# A minibinder against an NAD-dependent epimerase/dehydratase

The target is an NAD-dependent epimerase/dehydratase domain-containing protein from Gammaproteobacteria.

Target sequence: MDEQPLSRPGAHVKYAVLGATGLLGHHAARAIRAAGHDLVLIHRPSSQIQRLAYLEPECRVAEMLDHAGLERALRGLDGVIFSAGYYPSRPRRWQEEVASALGQTNPFYAACLQARVPRILYVGSAYAMPRHPQGLPGHEGLFYDSLPSGKSSYVLCKWALDEQAREQARNGLPVVIGIPGMVLGELDIGPTTGRVITAIGNGEMTHYVAGQRNVIDAAEAGRGLLMALERGRIGERYLLTGHNLEMADLTRRIAELLGQPAPQPMSMAMARALATLGRLRYRVSGQLPLLDETAIEVMAGGQFLDGRKAREELGFFSTTALDDTLLRAIDWFRDNGYFNA

Starting binder: SEDDKKMTEIEALAAQGTLEGSKEAAIGIFYLFRDLMINIFGKDLYDDLLRRLNAAKTDDEFKDVAEDIMEYVDEYILIVFGMADAQYTPKSRN

The two are predicted to dock like this:
Amino acid sequence: MDEQPLSRPGAHVKYAVLGATGLLGHHAARAIRAAGHDLVLIHRPSSQIQRLAYLEPECRVAEMLDHAGLERALRGLDGVIFSAGYYPSRPRRWQEEVASALGQTNPFYAACLQARVPRILYVGSAYAMPRHPQGLPGHEGLFYDSLPSGKSSYVLCKWALDEQAREQARNGLPVVIGIPGMVLGELDIGPTTGRVITAIGNGEMTHYVAGQRNVIDAAEAGRGLLMALERGRIGERYLLTGHNLEMADLTRRIAELLGQPAPQPMSMAMARALATLGRLRYRVSGQLPLLDETAIEVMAGGQFLDGRKAREELGFFSTTALDDTLLRAIDWFRDNGYFNA
Amino acid sequence: SEDDKKMTEIEALAAQGTLEGSKEAAIGIFYLFRDLMINIFGKDLYDDLLRRLNAAKTDDEFKDVAEDIMEYVDEYILIVFGMADAQYTPKSRN
Repeated sequence: MDEQPLSRPGAHVKYAVLGATGLLGHHAARAIRAAGHDLVLIHRPSSQIQRLAYLEPECRVAEMLDHAGLERALRGLDGVIFSAGYYPSRPRRWQEEVASALGQTNPFYAACLQARVPRILYVGSAYAMPRHPQGLPGHEGLFYDSLPSGKSSYVLCKWALDEQAREQARNGLPVVIGIPGMVLGELDIGPTTGRVITAIGNGEMTHYVAGQRNVIDAAEAGRGLLMALERGRIGERYLLTGHNLEMADLTRRIAELLGQPAPQPMSMAMARALATLGRLRYRVSGQLPLLDETAIEVMAGGQFLDGRKAREELGFFSTTALDDTLLRAIDWFRDNGYFNA
Repeated sequence: SEDDKKMTEIEALAAQGTLEGSKEAAIGIFYLFRDLMINIFGKDLYDDLLRRLNAAKTDDEFKDVAEDIMEYVDEYILIVFGMADAQYTPKSRN
């Protein structure tokens, strides 16, 4: 029997978001309300959710490691978007870092199983995917064959979390994986990905690393996550894509819109210097560097993304012009005091 | 390039695995890429970190300054390489 999505106005569907105080989670919550659904925010007691009060959510409190609290918070839902991001830790070995990342998400999946949540969207990362072997845009069918050797702890954690989500689906949990490009837009408290905008605007970013990026509008990404939750095939990845562009072009355009000098390309010698500082800390602390020179070169390459699967299977189309996304983010940052006077 | 040649020398110092090699490597980077380091730390913190690098006499003292350096450098790497996704909240710096 085919599963029918609840897409009509007036259907009383109840969706929750974890991580709604983050950029992407906030826009997912907005997408849920715009679709006419009931919105639940599941959050820690310490979370600053007042900024989302305008969405008139039902708020449920749970700690991430409190299995029983999570199960109670997940009851009575038609679906959940997990947008709680990677938490920094103090890794010495990638194995310990990966174990920590998986341990922080295991209670959520266990609670979803016990609460019988019928649809789960895990927000993943394109860093869990290898580059296309022929240099074409990356697509959802790209998997590491085994442990990604020579990658940073950051990449290894994203890989492991992707493997975990897919294993949960193979074991019977209704998990779909939504993978946005680089998300830019309004409501980027912190900022997170929008730090590239605030750093250029404040003269803090004099260099960029050359590479390929896919930039998606934050509101479109939020809508895409909801569409993947409702329409995605269980166990499948969906790339939620916007504009493929070089980092040089992105930073130049941001600088132009802000009236700032364009950043210059980072040289290999500069990248080697940053990697060397990380190795010096490793010698005295045992903390593995975030990136070494090899990982920096791999990350600097980035990749363009192929959005065809989401278009064909979800009906997801990105139509917002890059400048509109950037100006909306800039205006929001200006209105919220992120630029120096 | 000249910067590449100088980095090869700096990497050799770092590879010694000694306090003095580590100090010379870090100080070398601070001078070779002074403008980049000042952009990452700001002028006052750059001056303070450089002073502490020069003054460190033990691995524990070097560890303290290296951790402070990498707090800022790691955040800069995340920004510049586009590694901060929407779920990550980087530390604030002035």

The site includes a target helix running from Ala269 to Ser285, which meets the 94-residue binder's helices, and a region around Tyr87, Tyr154 and Arg195, which receives the end of the binder's fifth helix and its tail. All structures and outcomes here are computed, and none has been tested experimentally. Each mutant is built on the best design so far, called the template.

## The second helix and the loops

Versus the template, a mutant with leucine in place of Ala25 and lysine in place of Phe33 is predicted to bind worse. Leu25 extends from the target's Leu280 to Thr276 and Leu277, but Lys33 loses the phenylalanine's contact with target Met270. A charge may be a poor substitute for a ring on this nonpolar patch.

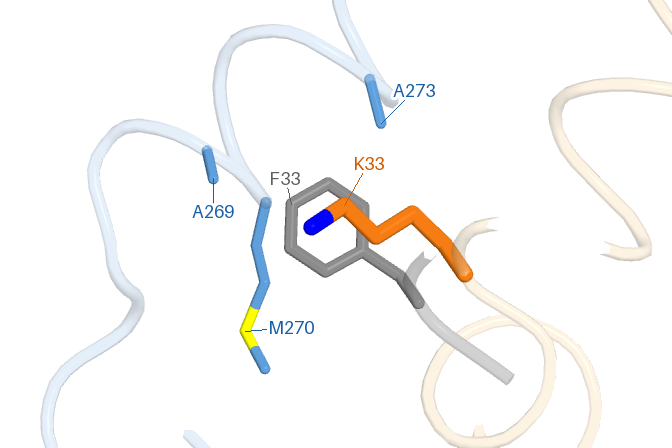
Lysine in place of Phe33, with the old side chain gray, the new one orange, and target Ala269, Met270 and Ala273 blue. These views use one predicted model apiece and draw its polar contacts as dashes; some don't hold up in repeat predictions, and the text doesn't count them.

With tryptophan in place of both Gly17 and Ile29, the modelled interaction suffers badly. Trp17 reaches the target's Tyr282 and Arg283, and Trp29 adds Leu280 to the isoleucine's partners. However, binder Asp4 loses its salt bridge to target Arg272, suggesting that the bulky rings disturb how the helices sit together.

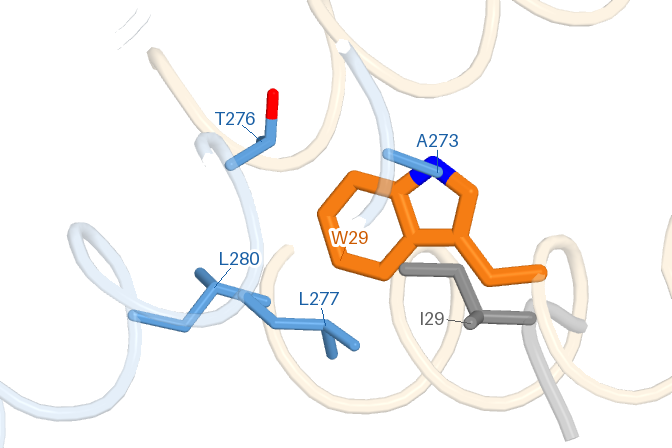
Tryptophan in place of Ile29, with target Ala273, Thr276, Leu277 and Leu280.

Given valine in place of Ala26 and serine in place of Thr89, the binder is expected to be an essentially unchanged partner. Val26 settles against target Leu277, which alanine only grazes, while Ser89 just brushes target Thr21. Any gain may be offset by the lost salt bridge between binder Asp59 and target Arg283.

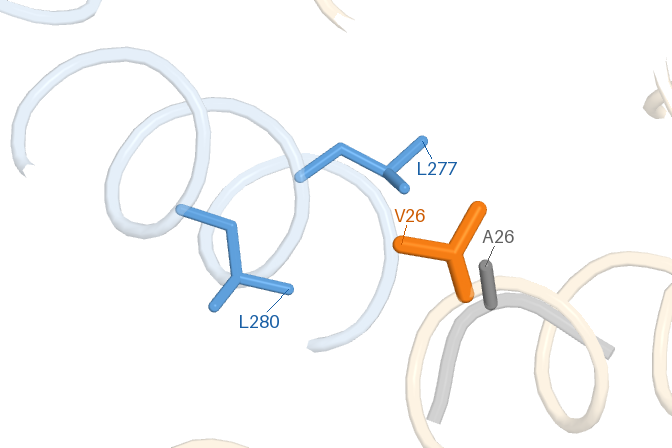
Valine in place of Ala26, with target Leu277 and Leu280.

## The fifth helix and the tail

A mutant with aspartate in place of Glu75 and asparagine in place of Gln87 is predicted to bind better than the template. Each side chain is one carbon shorter. Asp75 keeps the salt bridge to target Arg195. Where glutamine rests against the target's Ser83, Gly85 and Val123, Asn87 hydrogen-bonds to the Ser83 backbone and, through its own backbone, to target Tyr87. These bonds may anchor the tail, though neither change is tested alone. This mutant becomes the template.

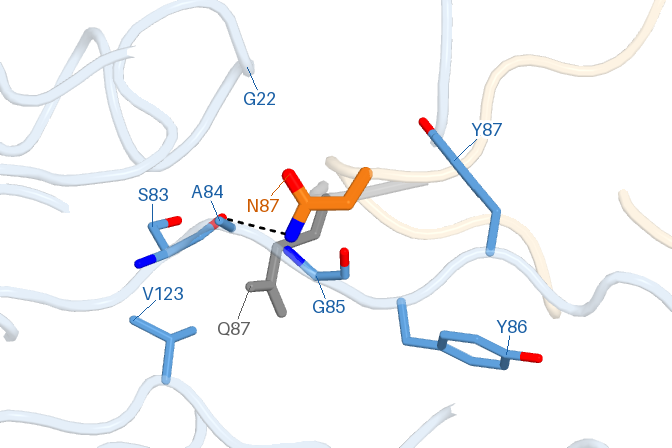
Asparagine in place of Gln87, with target Ser83, Gly85, Tyr87 and Val123.

The predicted interaction suffers with phenylalanine in place of Met70 and tyrosine in place of Pro90. Phe70 keeps the target's Gly278 and Arg281 but trades Leu277 for Pro289, so flexible methionine may follow this helix more closely. Tyr90 reaches target Arg195, but also removes a proline that could restrain the tail.

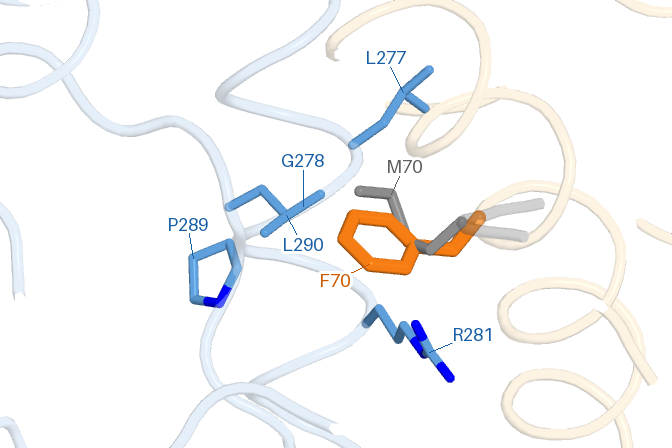
Phenylalanine in place of Met70, with target Leu277, Gly278, Arg281 and Pro289.

Tryptophan in place of both Ile69 and Tyr88 makes for a looser partner in the model. Trp69 turns a glancing contact with target Leu277 into packing and a backbone hydrogen bond, while position 88 shifts from target Pro88 to Tyr87. Binder Glu67 and Val73 lose the target's Arg281 and Leu274, respectively, so making room for tryptophan may cost the neighbors their fit.

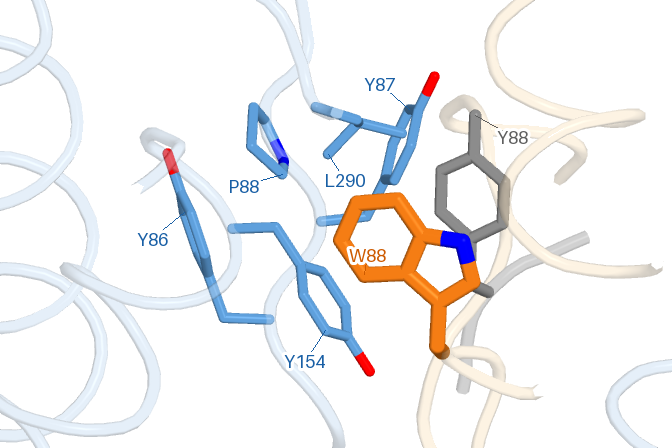
Tryptophan in place of Tyr88, with target Tyr87 and Pro88.

Versus the template, phenylalanine in place of Met83 with tryptophan in place of Ala86 is computed to bind about equally well. Phe83 keeps target Met299 but gives up Tyr154. Trp86 takes up Tyr154 and Leu290, leaving the alanine's partners, Leu23 and Leu24. The tail appears to exchange contacts without net benefit.

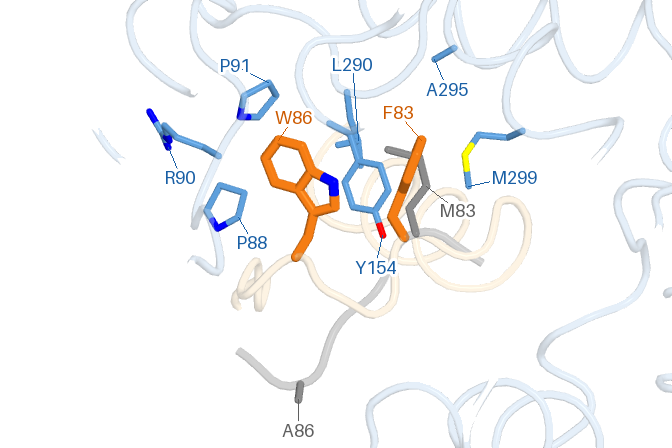
Tryptophan in place of Ala86 and phenylalanine in place of Met83, with target Tyr154, Leu290 and Met299, and the old binder laid onto the new pose.

With methionine in place of Leu78 and tyrosine in place of Ala84, the predicted interaction benefits. Met78 retains the contact with target Leu290. Alanine barely reaches the target, whereas Tyr84 lies against its Thr192 and Arg195, and binder Ala86 gains a backbone hydrogen bond to target Leu24. A ring covering these side chains plausibly outweighs the backbone bonds lost at binder positions 80 to 82, although Met78 may contribute. Both changes enter the template.

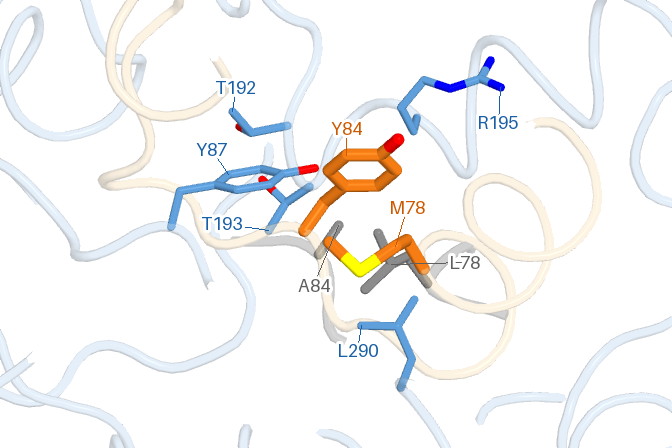
Tyrosine in place of Ala84 and methionine in place of Leu78, with target Thr192, Arg195 and Leu290.

## The helical face and the tip of the tail

If the binder takes tyrosine in place of Ile29 and valine in place of Ile79, the target is expected to find it a far looser partner. Tyr29 adds a hydrogen bond to target Thr276, but binder Asp4 and Thr8 lose their bonds to target Arg272, echoing the Trp29 mutant. The shorter Val79 keeps target Arg195 but no longer reaches Ala199. Either change could be responsible.

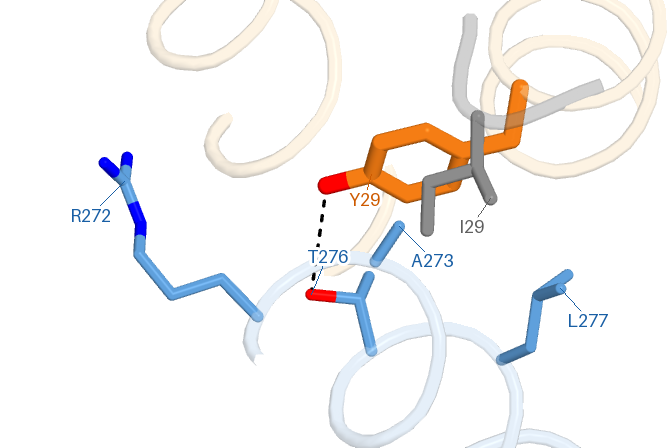
Tyrosine in place of Ile29, with target Arg272, Ala273, Thr276 and Leu277.

Against the template, valine in place of Ser22 with histidine in place of Lys91 is predicted to bind far worse. Val22 touches target Leu280 but lacks the hydroxyl with which serine can hydrogen-bond to Arg283. Position 91 is peripheral either way. Binder Asp74 also loses its salt bridge to target Arg90, so lost polar pairings may explain part of the drop.

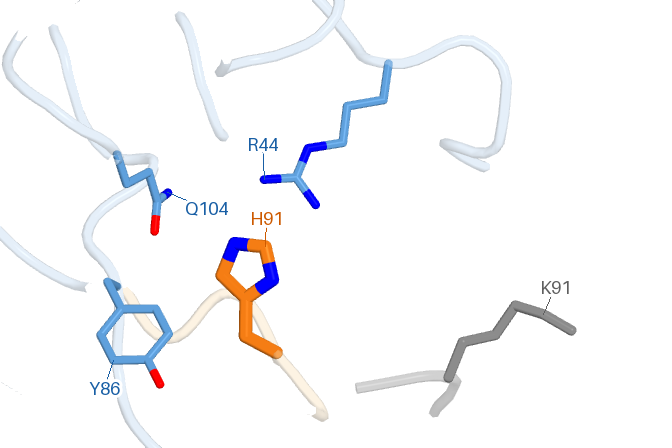
Histidine in place of Lys91, with target Arg44, Tyr86 and Gln104, and the old binder laid onto the new pose.

The modelled interaction suffers with lysine in place of Met78 and asparagine in place of Arg93. Lys78 still lies against target Leu290, and Asn93 finds target Gln48 where arginine makes only faint contacts. The lysine brings a charge to a nonpolar neighbor, and the bridge from binder Asp74 to target Arg90 disappears; both may count against it.

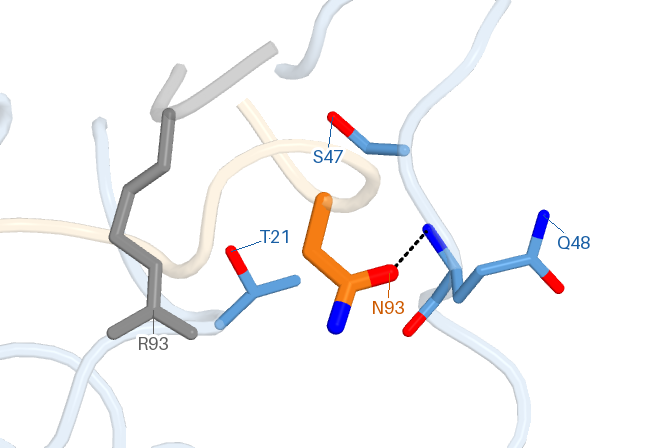
Asparagine in place of Arg93, with target Thr21, Ser47 and Gln48, and the old binder laid onto the new pose.

Serine in place of Thr18 with aspartate in place of Ser92 leaves the binder a largely unchanged partner in the prediction. Position 18 loses a faint contact with target Arg283, and Asp92 skims target Arg44 without forming a salt bridge. Both seem too marginal to matter much.

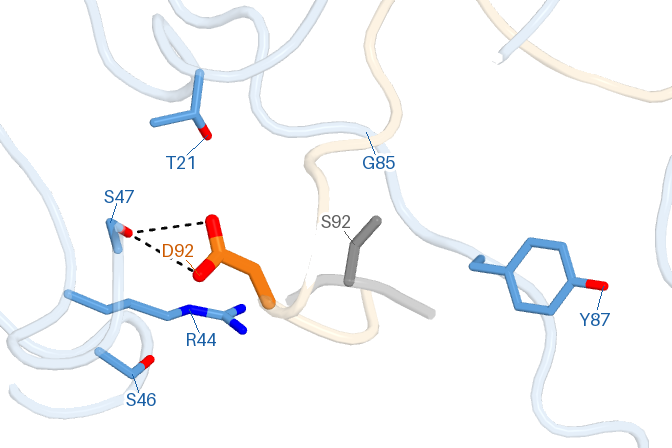
Aspartate in place of Ser92, with target Arg44 and nearby Thr21, Ser46 and Ser47.

## The ends of the target helix and the Lys158 patch

Versus the template, tyrosine in place of Lys63 with asparagine in place of Asp85 is predicted to bind worse. Tyr63 meets the same target residues as lysine, Val284 and Ser285. Neutral Asn85 rests on target Tyr87, giving up the aspartate's salt bridge to Lys158 and hydrogen bond to Tyr154, which is the likelier cost.

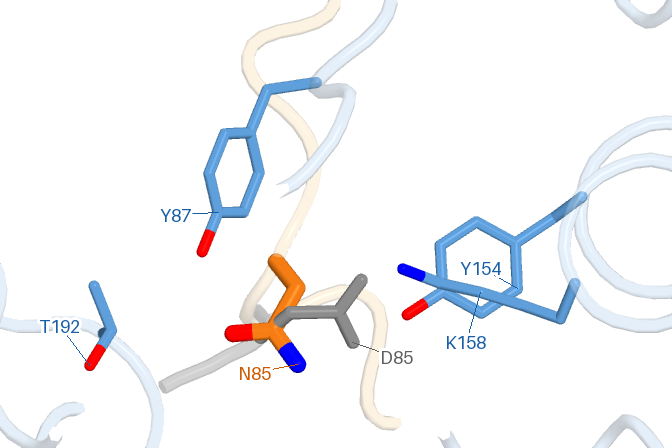
Asparagine in place of Asp85, with target Tyr87, Tyr154 and Lys158.

With valine in place of Ile79 and proline in place of Asp85, the computed interaction suffers severely. Val79 again loses target Ala199, this time picking up Met205. Pro85 has no lasting contact with the target; it lacks the charge to pair with Lys158 and may also bend the tail unfavorably.

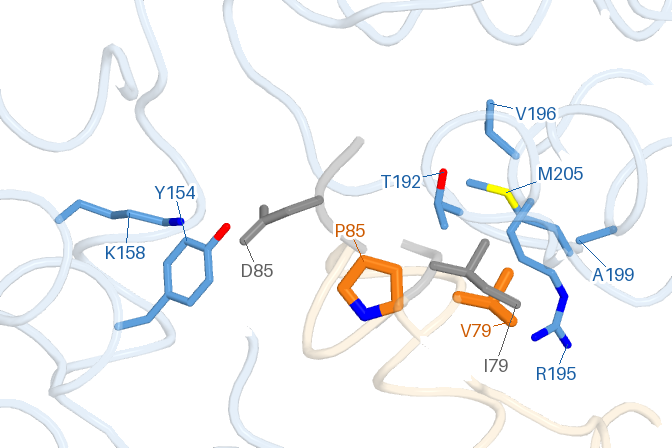
Valine in place of Ile79 and proline in place of Asp85, with target Tyr154, Lys158, Arg195, Ala199 and Met205.

Tyrosine in place of Phe33 with tryptophan in place of Lys63 is expected to give a much looser partner. Both keep their target neighbors, so the direct contacts do not explain the result. Elsewhere, binder Ala25 loses target Leu280 and binder Asn39 loses target Thr206, hinting at a shift of the helices.

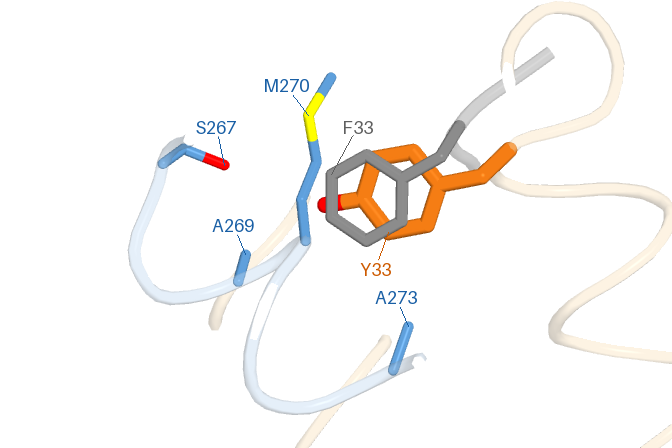
Tyrosine in place of Phe33, with target Ala269, Met270 and Ala273.

## What the target favors

The best design carries Asp75, Met78, Tyr84 and Asn87, and is predicted to bind far better than the starting binder.

Final binder: SEDDKKMTEIEALAAQGTLEGSKEAAIGIFYLFRDLMINIFGKDLYDDLLRRLNAAKTDDEFKDVAEDIMEYVDDYIMIVFGMYDANYTPKSRN

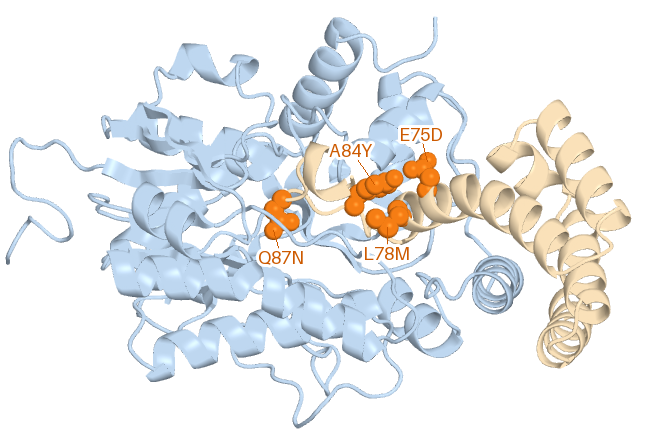
The final complex, with the target pale blue, the binder pale orange and the side chains that differ from the start as orange spheres.

Along the target helix, the predictions favor nonpolar side chains at binder positions 25, 29, 33 and 70, namely alanine, isoleucine, phenylalanine and methionine. Polar partners for the target's arginines flank them: Asp4, Thr8 and Glu11 for Arg272, Ser22 and Asp59 for Arg283, and Asp74 for Arg281 and Arg90.

Toward the tail, they favor an acid at binder position 75 and isoleucine at 79 beside target Arg195, and an uncharged side chain at 78 against Leu290. The tail itself is best served by tyrosine at 84 over the target's Thr192 and Arg195, aspartate at 85 for Lys158 and Tyr154, and a short amide at 87 beside Ser83 and Gly85.

Because the changes come in pairs, each preference is an inference. The predictions argue against aromatic rings at binder positions 29, 63, 69 and 70, lysine or tyrosine at 33, lysine at 78, valine at 22 or 79, and removing the charge at 85. An added contact is a poor guide when established ones are lost nearby.